The target is a bacterial DUF86 domain-containing protein: MQPDPRKYLWDALRAAGFLRQFAAGKTFAEYQGDVLLRSAVERQFEIVGEALSQLAKSHANMAAHVPELPRIVAFRNILIHGYANVDDAPVWQVLTDKLPQLETAVRTLLADSPGDPESIDMKATPEEAGS

The starting design is a 93-residue minibinder: DSEEADRLLRNLQLLFVVFAILGNEDRAKEVLRLAAVVAPGVSEEVRKEIAESLRENSADDEEFRRYADFFVEILENADKGDAPELARRAEDL

The two are predicted to dock like this:
């Protein structure tokens, strides 16, 4: 019996949501100059990558719908070692250019997974208004 | 001595993955060319660690694996002194 994929989807979605909130209204210069913001972003990418890695191990067909998943997992695997100086510009570009697609894909998979009522009622939340 | 080269190669691995996420093929190839230059100075332990990571993380992603396999080839052949040839081949990927 496989683990429930909704746990991993929820973990990924929650972390992607934090990434979106952390980047909201920020410029690259502000990101580059703020060590706490960069650390928080890197941490959330680690959480996203871990959740997607677990999803891929247990539910490969579902994981195939997440864009760039193996590459995001590879990114997480490098981050957790903590010995590289992370280049700010490419990470910022992933955050601004690829996060929306990731968040949308995870949200769709979670909404299509029957079960936990809290997960199913996500499109009723006010923070998604205006899309 | 090799510590600086090791750190540089780990940073190149990170950049390779990030440019792959971004779909920036030209930058990913540039990273491969730089890796070919840096790899000979990198400890065997770090080269093996990174090669294994690249293999594991690209197994289910055919396009990523094509580039990652070449990165692995660069690392495994670092002692043979043919890095410029490998870097040139990267531009033809």

The site spans a target helix carrying Pro70, Arg71, Ala74, Phe75, Asn77 and Ile78, the loop that follows, and a helical stretch from Pro90 to Lys98. The binder lays its first helix across this surface, with further contacts from its third and fourth helices and the loop between them. All structures and binding outcomes here are computed predictions, not measurements.

## Candidate 1

The bottom line on Phe64 to Trp is poorer predicted binding. In the parent, meaning the best design so far, Phe64 projects from the binder's fourth helix against target Arg71 and Ala74. Tryptophan yields no reliable model of the complex, possibly because its larger ring fits poorly.

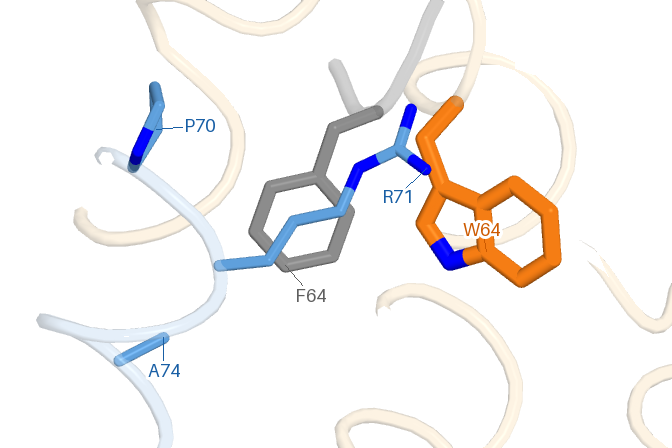
Phe64 to Trp, with the old side chain gray, the new one orange, and target Pro70, Arg71 and Ala74 blue. Dashes in these pictures mark polar contacts in a single prediction; the text goes by what most predictions agree on, which may be fewer bonds.

## Candidate 2

Our model estimates that Ile21 to Val greatly diminishes binding. Ile21, on the binder's first helix, nestles among target Arg71, Ile72, Phe75, Val94 and Lys98. Valine is only one carbon smaller, yet the binder can no longer be placed with confidence, suggesting that this space needs filling closely.

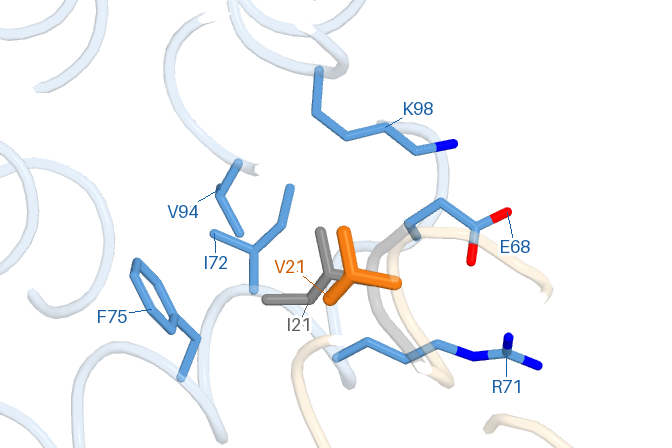
Ile21 to Val among target Arg71, Ile72, Phe75, Val94 and Lys98.

## Candidate 3

After Phe64 to Glu, the binder is predicted to hold the target far more loosely than the parent does. Glutamate could in principle pair with target Arg71, but no convincing complex emerges. A charge apparently cannot replace the ring's packing against Arg71 and Ala74.

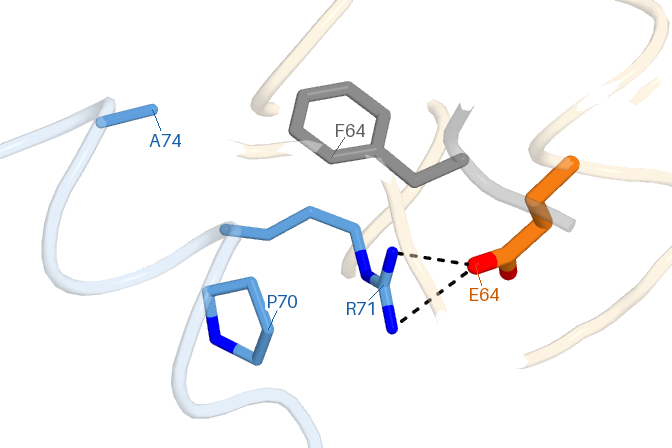
Phe64 to Glu beside target Pro70, Arg71 and Ala74.

## Candidate 4

The verdict on Asp61 to Met is much poorer predicted binding. Asp61, in the loop before the binder's fourth helix, rests on target Pro70 and forms a salt bridge with Arg71. Uncharged methionine cannot keep that bridge, a likely cause of the loss, although its own placement is uncertain.

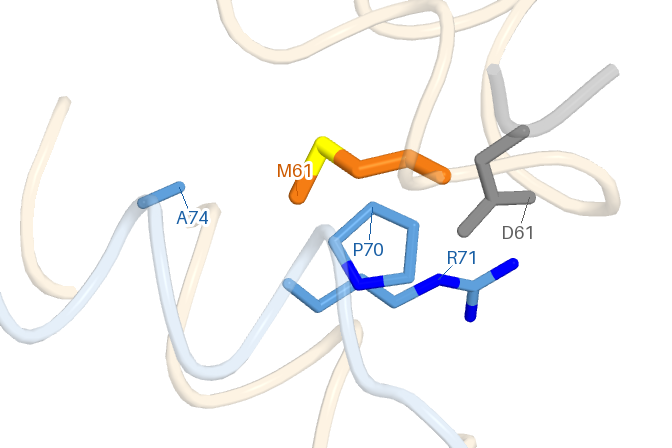
Asp61 to Met, overlaid on the parent's pose, with target Pro70, Arg71 and Ala74.

## Candidate 5

The model estimates that Asn57 to Asp greatly boosts binding. On the binder's third helix, either side chain touches target Ala74 and hydrogen-bonds to Asn77, but the charged carboxylate may accept that bond more strongly.

Packing also shifts along the first helix. Binder Leu14 trades target Val86 for Pro90, binder Val18 gains target Val94, and binder Leu22 gains target Asp97, while binder Leu15 and Phe19 lose target Asp87 and Pro90, respectively. This candidate becomes the parent.

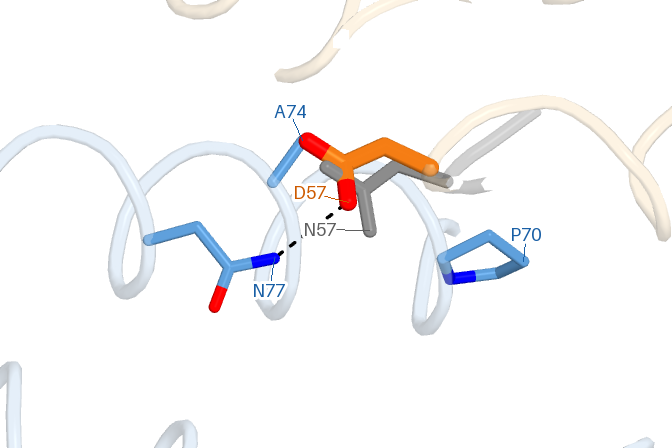
Asn57 to Asp beside target Pro70, Ala74 and Asn77.

## Candidate 6

After Asp57 to Val, the modelled grip on the target is far looser than the new parent's. Valine cannot hydrogen-bond to target Asn77 and only grazes Pro70 and Ala74. Binder Ile21 picks up target Val94, but the lost polar bond seems to matter more.

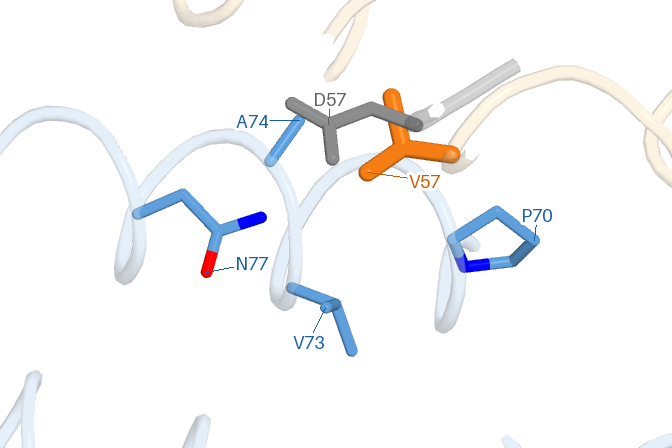
Asp57 to Val beside target Pro70, Val73, Ala74 and Asn77.

## Candidate 7

For Asp61 to Ser, the bottom line is much poorer predicted binding. Serine keeps this loop position polar but lacks the charge to pair with target Arg71. No dependable structure results, and polarity alone appears insufficient.

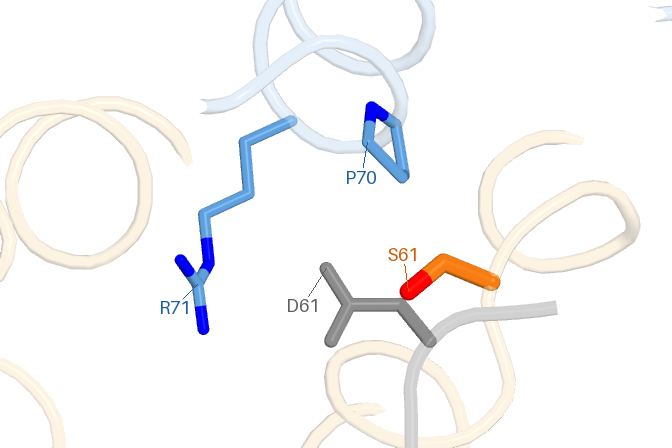
Asp61 to Ser beside target Pro70 and Arg71.

## Candidate 8

By the model's estimate, Arg10 to Phe improves binding. Arg10, on the binder's first helix, lies against target Tyr83 and hydrogen-bonds to it, whereas phenylalanine finds no consistent partner in this candidate. Binder Asn11 gains a hydrogen bond to the backbone of target Asp87, so the benefit may be indirect. Phe10 is carried forward with Asp57.

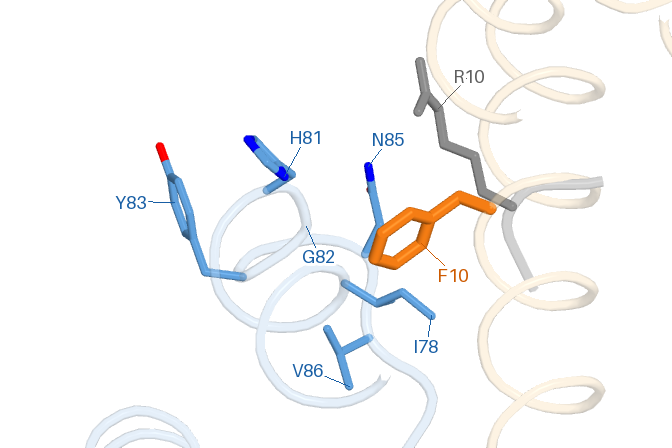
Arg10 to Phe near target Ile78, His81, Gly82, Tyr83 and Val86.

## Candidate 9

After Ile21 to Thr, the binder is expected to hold on far more loosely than the parent does. Threonine shortens the side chain and brings a hydroxyl to a position that faces target Ile72 and Phe75. The bound arrangement is uncertain, but as with valine, lost nonpolar bulk is a plausible cause.

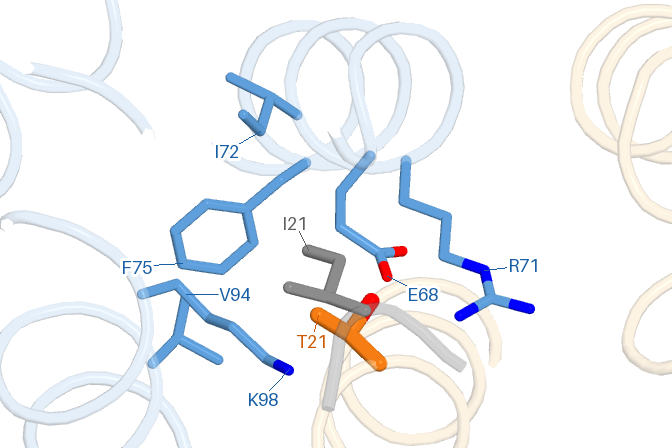
Ile21 to Thr among target Arg71, Ile72, Phe75 and Lys98.

## Candidate 10

The result for Val18 to Ala is much poorer predicted binding. Val18, on the binder's first helix, meets target Phe75, Pro90 and Val94. Alanine still touches Phe75 and Pro90 but falls short of Val94. Binder Ile21 now reaches that residue, apparently without making up for the missing methyl groups.

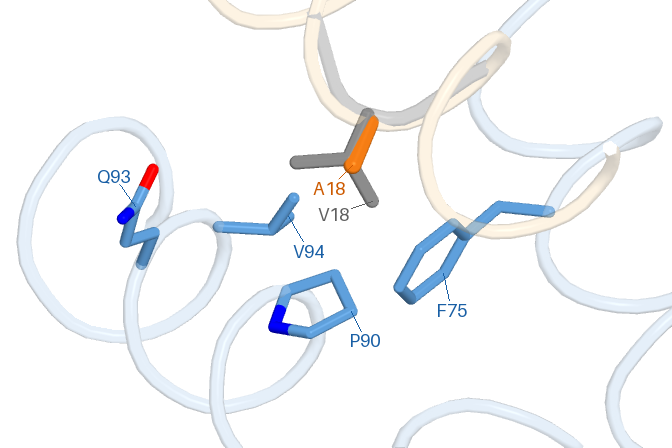
Val18 to Ala beside target Phe75, Pro90, Gln93 and Val94.

## Candidate 11

Our model estimates that Phe10 to Thr diminishes binding. Neither side chain engages the target consistently, so the contacts do not explain the result. One possibility is that threonine, which branches close to the backbone, suits the binder's helix less well.

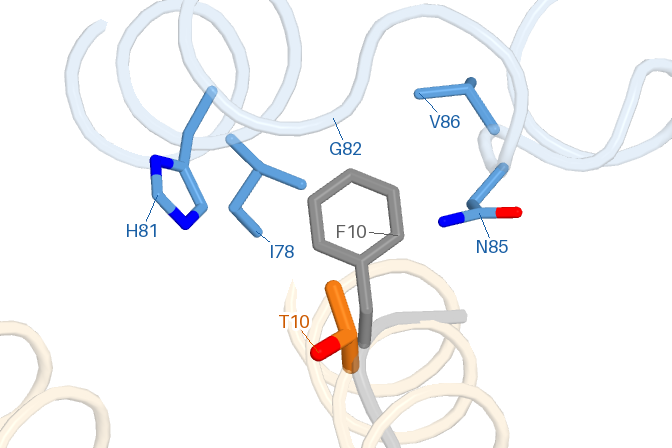
Phe10 to Thr near target Ile78, His81, Gly82 and Val86.

## Candidate 12

After Ala20 to Met, the binder is predicted to hold the target more tightly than the parent does. This first-helix position already hydrogen-bonds to target Arg71 through its backbone. Methionine keeps the bond and also lays its long, flexible side chain against the arginine, which probably accounts for the gain. Met20 joins Phe10 and Asp57 in the parent.

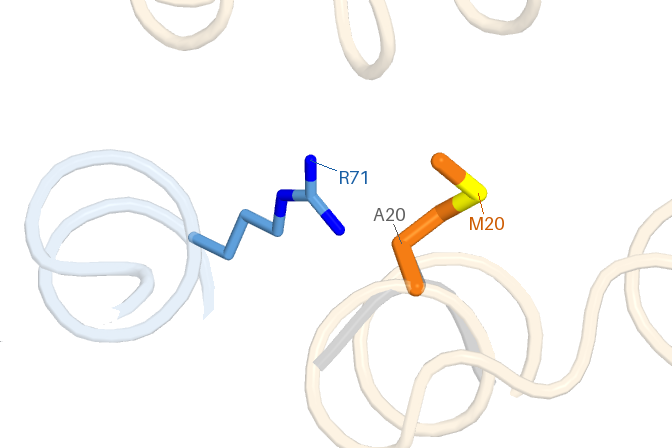
Ala20 to Met beside target Arg71.

## Candidate 13

The bottom line on Leu22 to Asp is much poorer predicted binding. Leu22, on the binder's first helix, leans on target Gln93 and Asp97. Aspartate hydrogen-bonds to Gln93, which binder Val18 now also touches, but it sets a negative charge beside Asp97. Repulsion and lost leucine packing likely outweigh the additions.

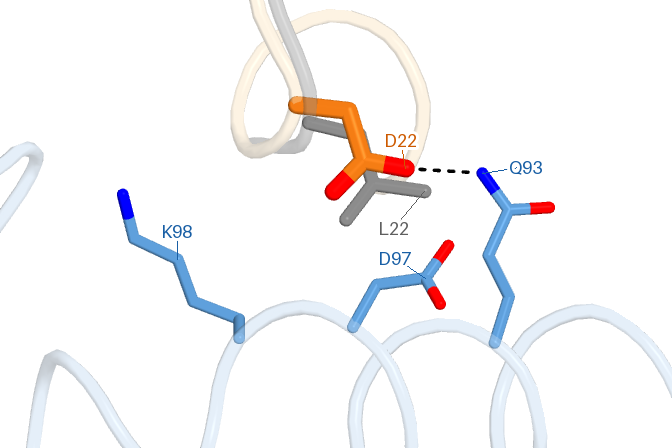
Leu22 to Asp beside target Gln93, Asp97 and Lys98.

## Candidate 14

The model estimates that Val17 to Lys sharply diminishes binding. Val17, on the binder's first helix, covers the nonpolar patch of target Ala74, Phe75 and Ile78. Lysine gives no trustworthy complex, presumably because a long, charged side chain is costly to bury there.

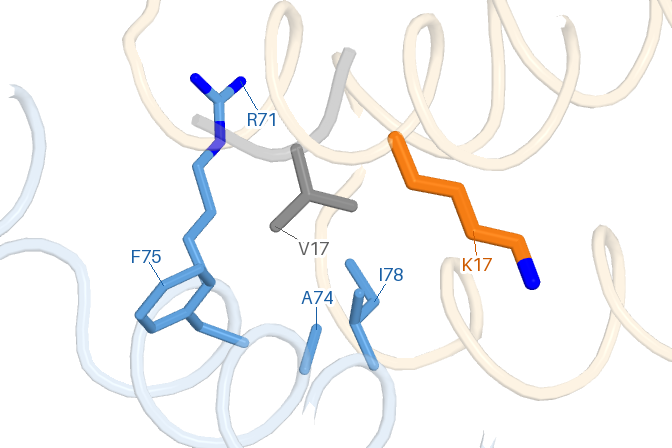
Val17 to Lys beside target Arg71, Ala74, Phe75 and Ile78.

## Candidate 15

After Phe64 to Val, the computed hold on the target is far looser than the parent's. Valine still touches target Arg71 but no longer reaches Ala74. Binder Phe10, which in the current parent does rest on target Ile78, Gly82 and Val86, loses those contacts.

Binder Leu15, Val17 and Ile21 gain target Asp87, Arg71 and Val94, respectively. Such scattered changes suggest that the ring at position 64 helps seat the whole binder.

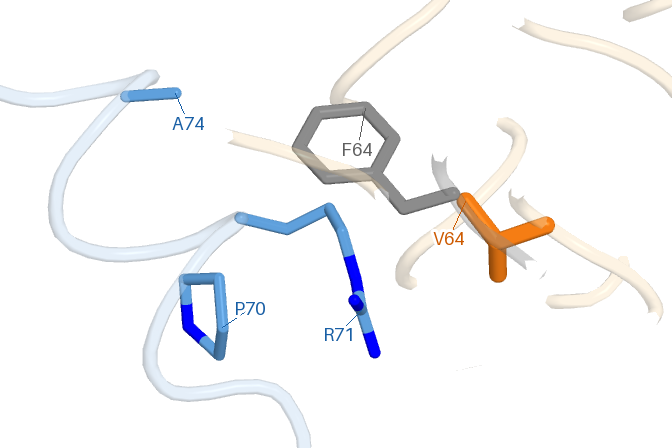
Phe64 to Val beside target Pro70, Arg71 and Ala74.

## Candidate 16

The verdict on Val18 to Ala, now in the parent carrying Met20, is again much poorer predicted binding. Alanine once more loses target Val94 while binder Ile21 gains it, and binder Phe10 also slips off target Gly82. The repeat suggests that Met20 does not relieve the need for bulk at position 18.

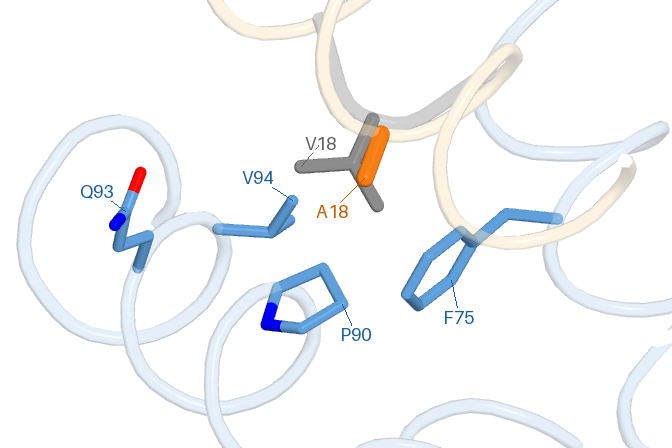
Val18 to Ala with target Phe75, Pro90, Gln93 and Val94.

## Candidate 17

By our model's estimate, Leu14 to Trp greatly weakens binding. Leu14, on the binder's first helix, fits against target Phe75, Ile78 and Pro90. Tryptophan is also hydrophobic, but its broad, rigid ring may be too large for the space. There is no reliable structure to confirm this.

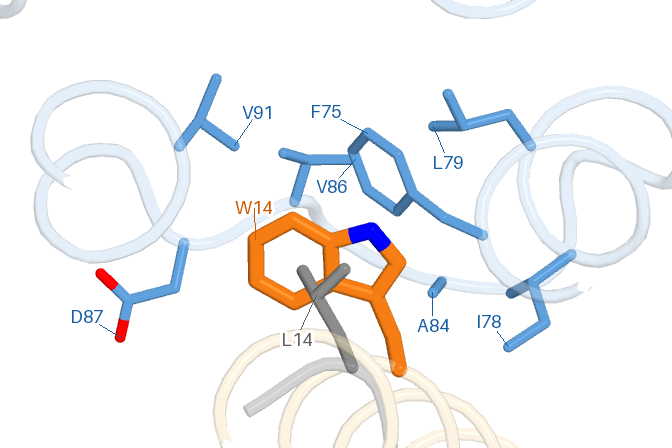
Leu14 to Trp among target Phe75, Ile78, Leu79, Val86 and Val91.

## Candidate 18

After Asp61 to Asn, the binder is expected to hold on far more loosely than the parent does. Asparagine nearly matches aspartate in shape but is neutral, and it leaves the complex poorly defined. Together with methionine and serine, this substitution points to the salt bridge with target Arg71 as the feature that matters.

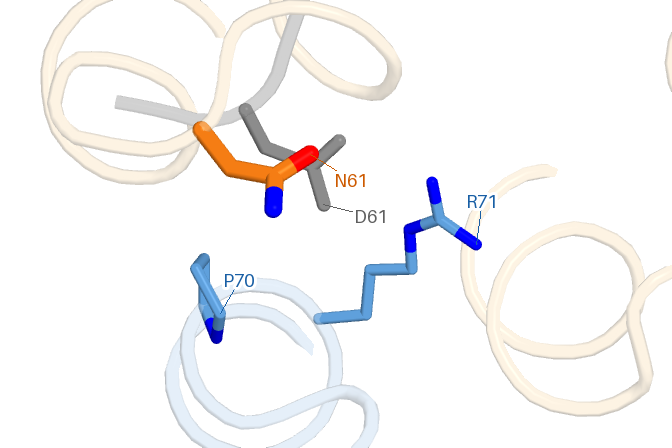
Asp61 to Asn beside target Pro70 and Arg71.

## Candidate 19

For Ile21 to Glu, the bottom line is much poorer predicted binding. Target Arg71 and Lys98 might seem to invite an acid, but the parent's isoleucine also lies against nonpolar Ile72 and Phe75. No credible binding mode emerges, consistent with a need for close hydrophobic packing despite the nearby charges.

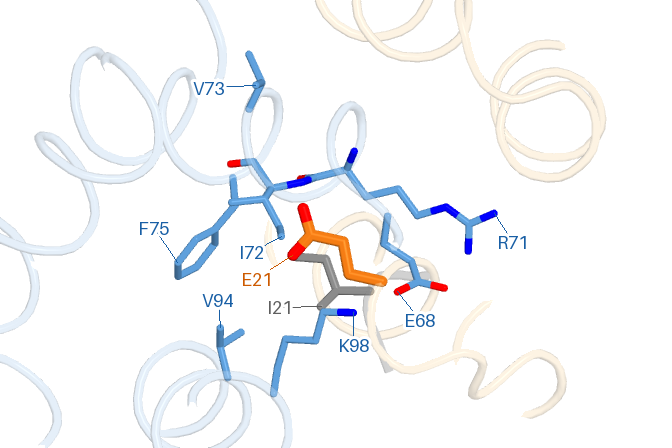
Ile21 to Glu, overlaid on the parent's pose, with target Arg71, Ile72, Phe75 and Lys98.

## The resulting design

The best design overall is candidate 12: DSEEADRLLFNLQLLFVVFMILGNEDRAKEVLRLAAVVAPGVSEEVRKEIAESLREDSADDEEFRRYADFFVEILENADKGDAPELARRAEDL

It carries Arg10 to Phe, Ala20 to Met and Asn57 to Asp, and is predicted to bind far better than the starting design. In its confidently modelled interface, binder Phe10 lies against target Ile78, His81, Gly82 and Val86, and binder Glu63 forms a further salt bridge with target Arg71.

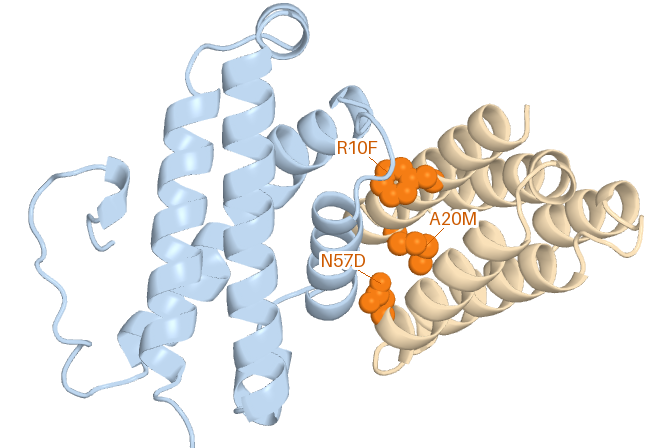
The final complex, with the target pale blue, the binder pale orange and the side chains that differ from the start as orange spheres.

## What this target wants

The predictions favor a closely fitted hydrophobic face on the binder's first helix, with Leu14, Val17, Val18 and Ile21 gathered around target Phe75. They also favor phenylalanine at binder position 10 and leucine at 22, beside target Gln93 and Asp97.

Around target Arg71, they favor charge and packing together: from the binder, aspartate at 61 for the salt bridge, methionine at 20, and phenylalanine at 64, which also reaches target Ala74. Aspartate at binder position 57 is the preferred hydrogen-bond partner for target Asn77.

In the binder, the predictions argue against shrinking positions 18 or 21, placing tryptophan at 14, or exchanging the ring at 64 for something larger, smaller or acidic. They likewise disfavor a neutral residue at 57 or 61, lysine at 17, glutamate at 21, and an acid at 22 facing target Asp97.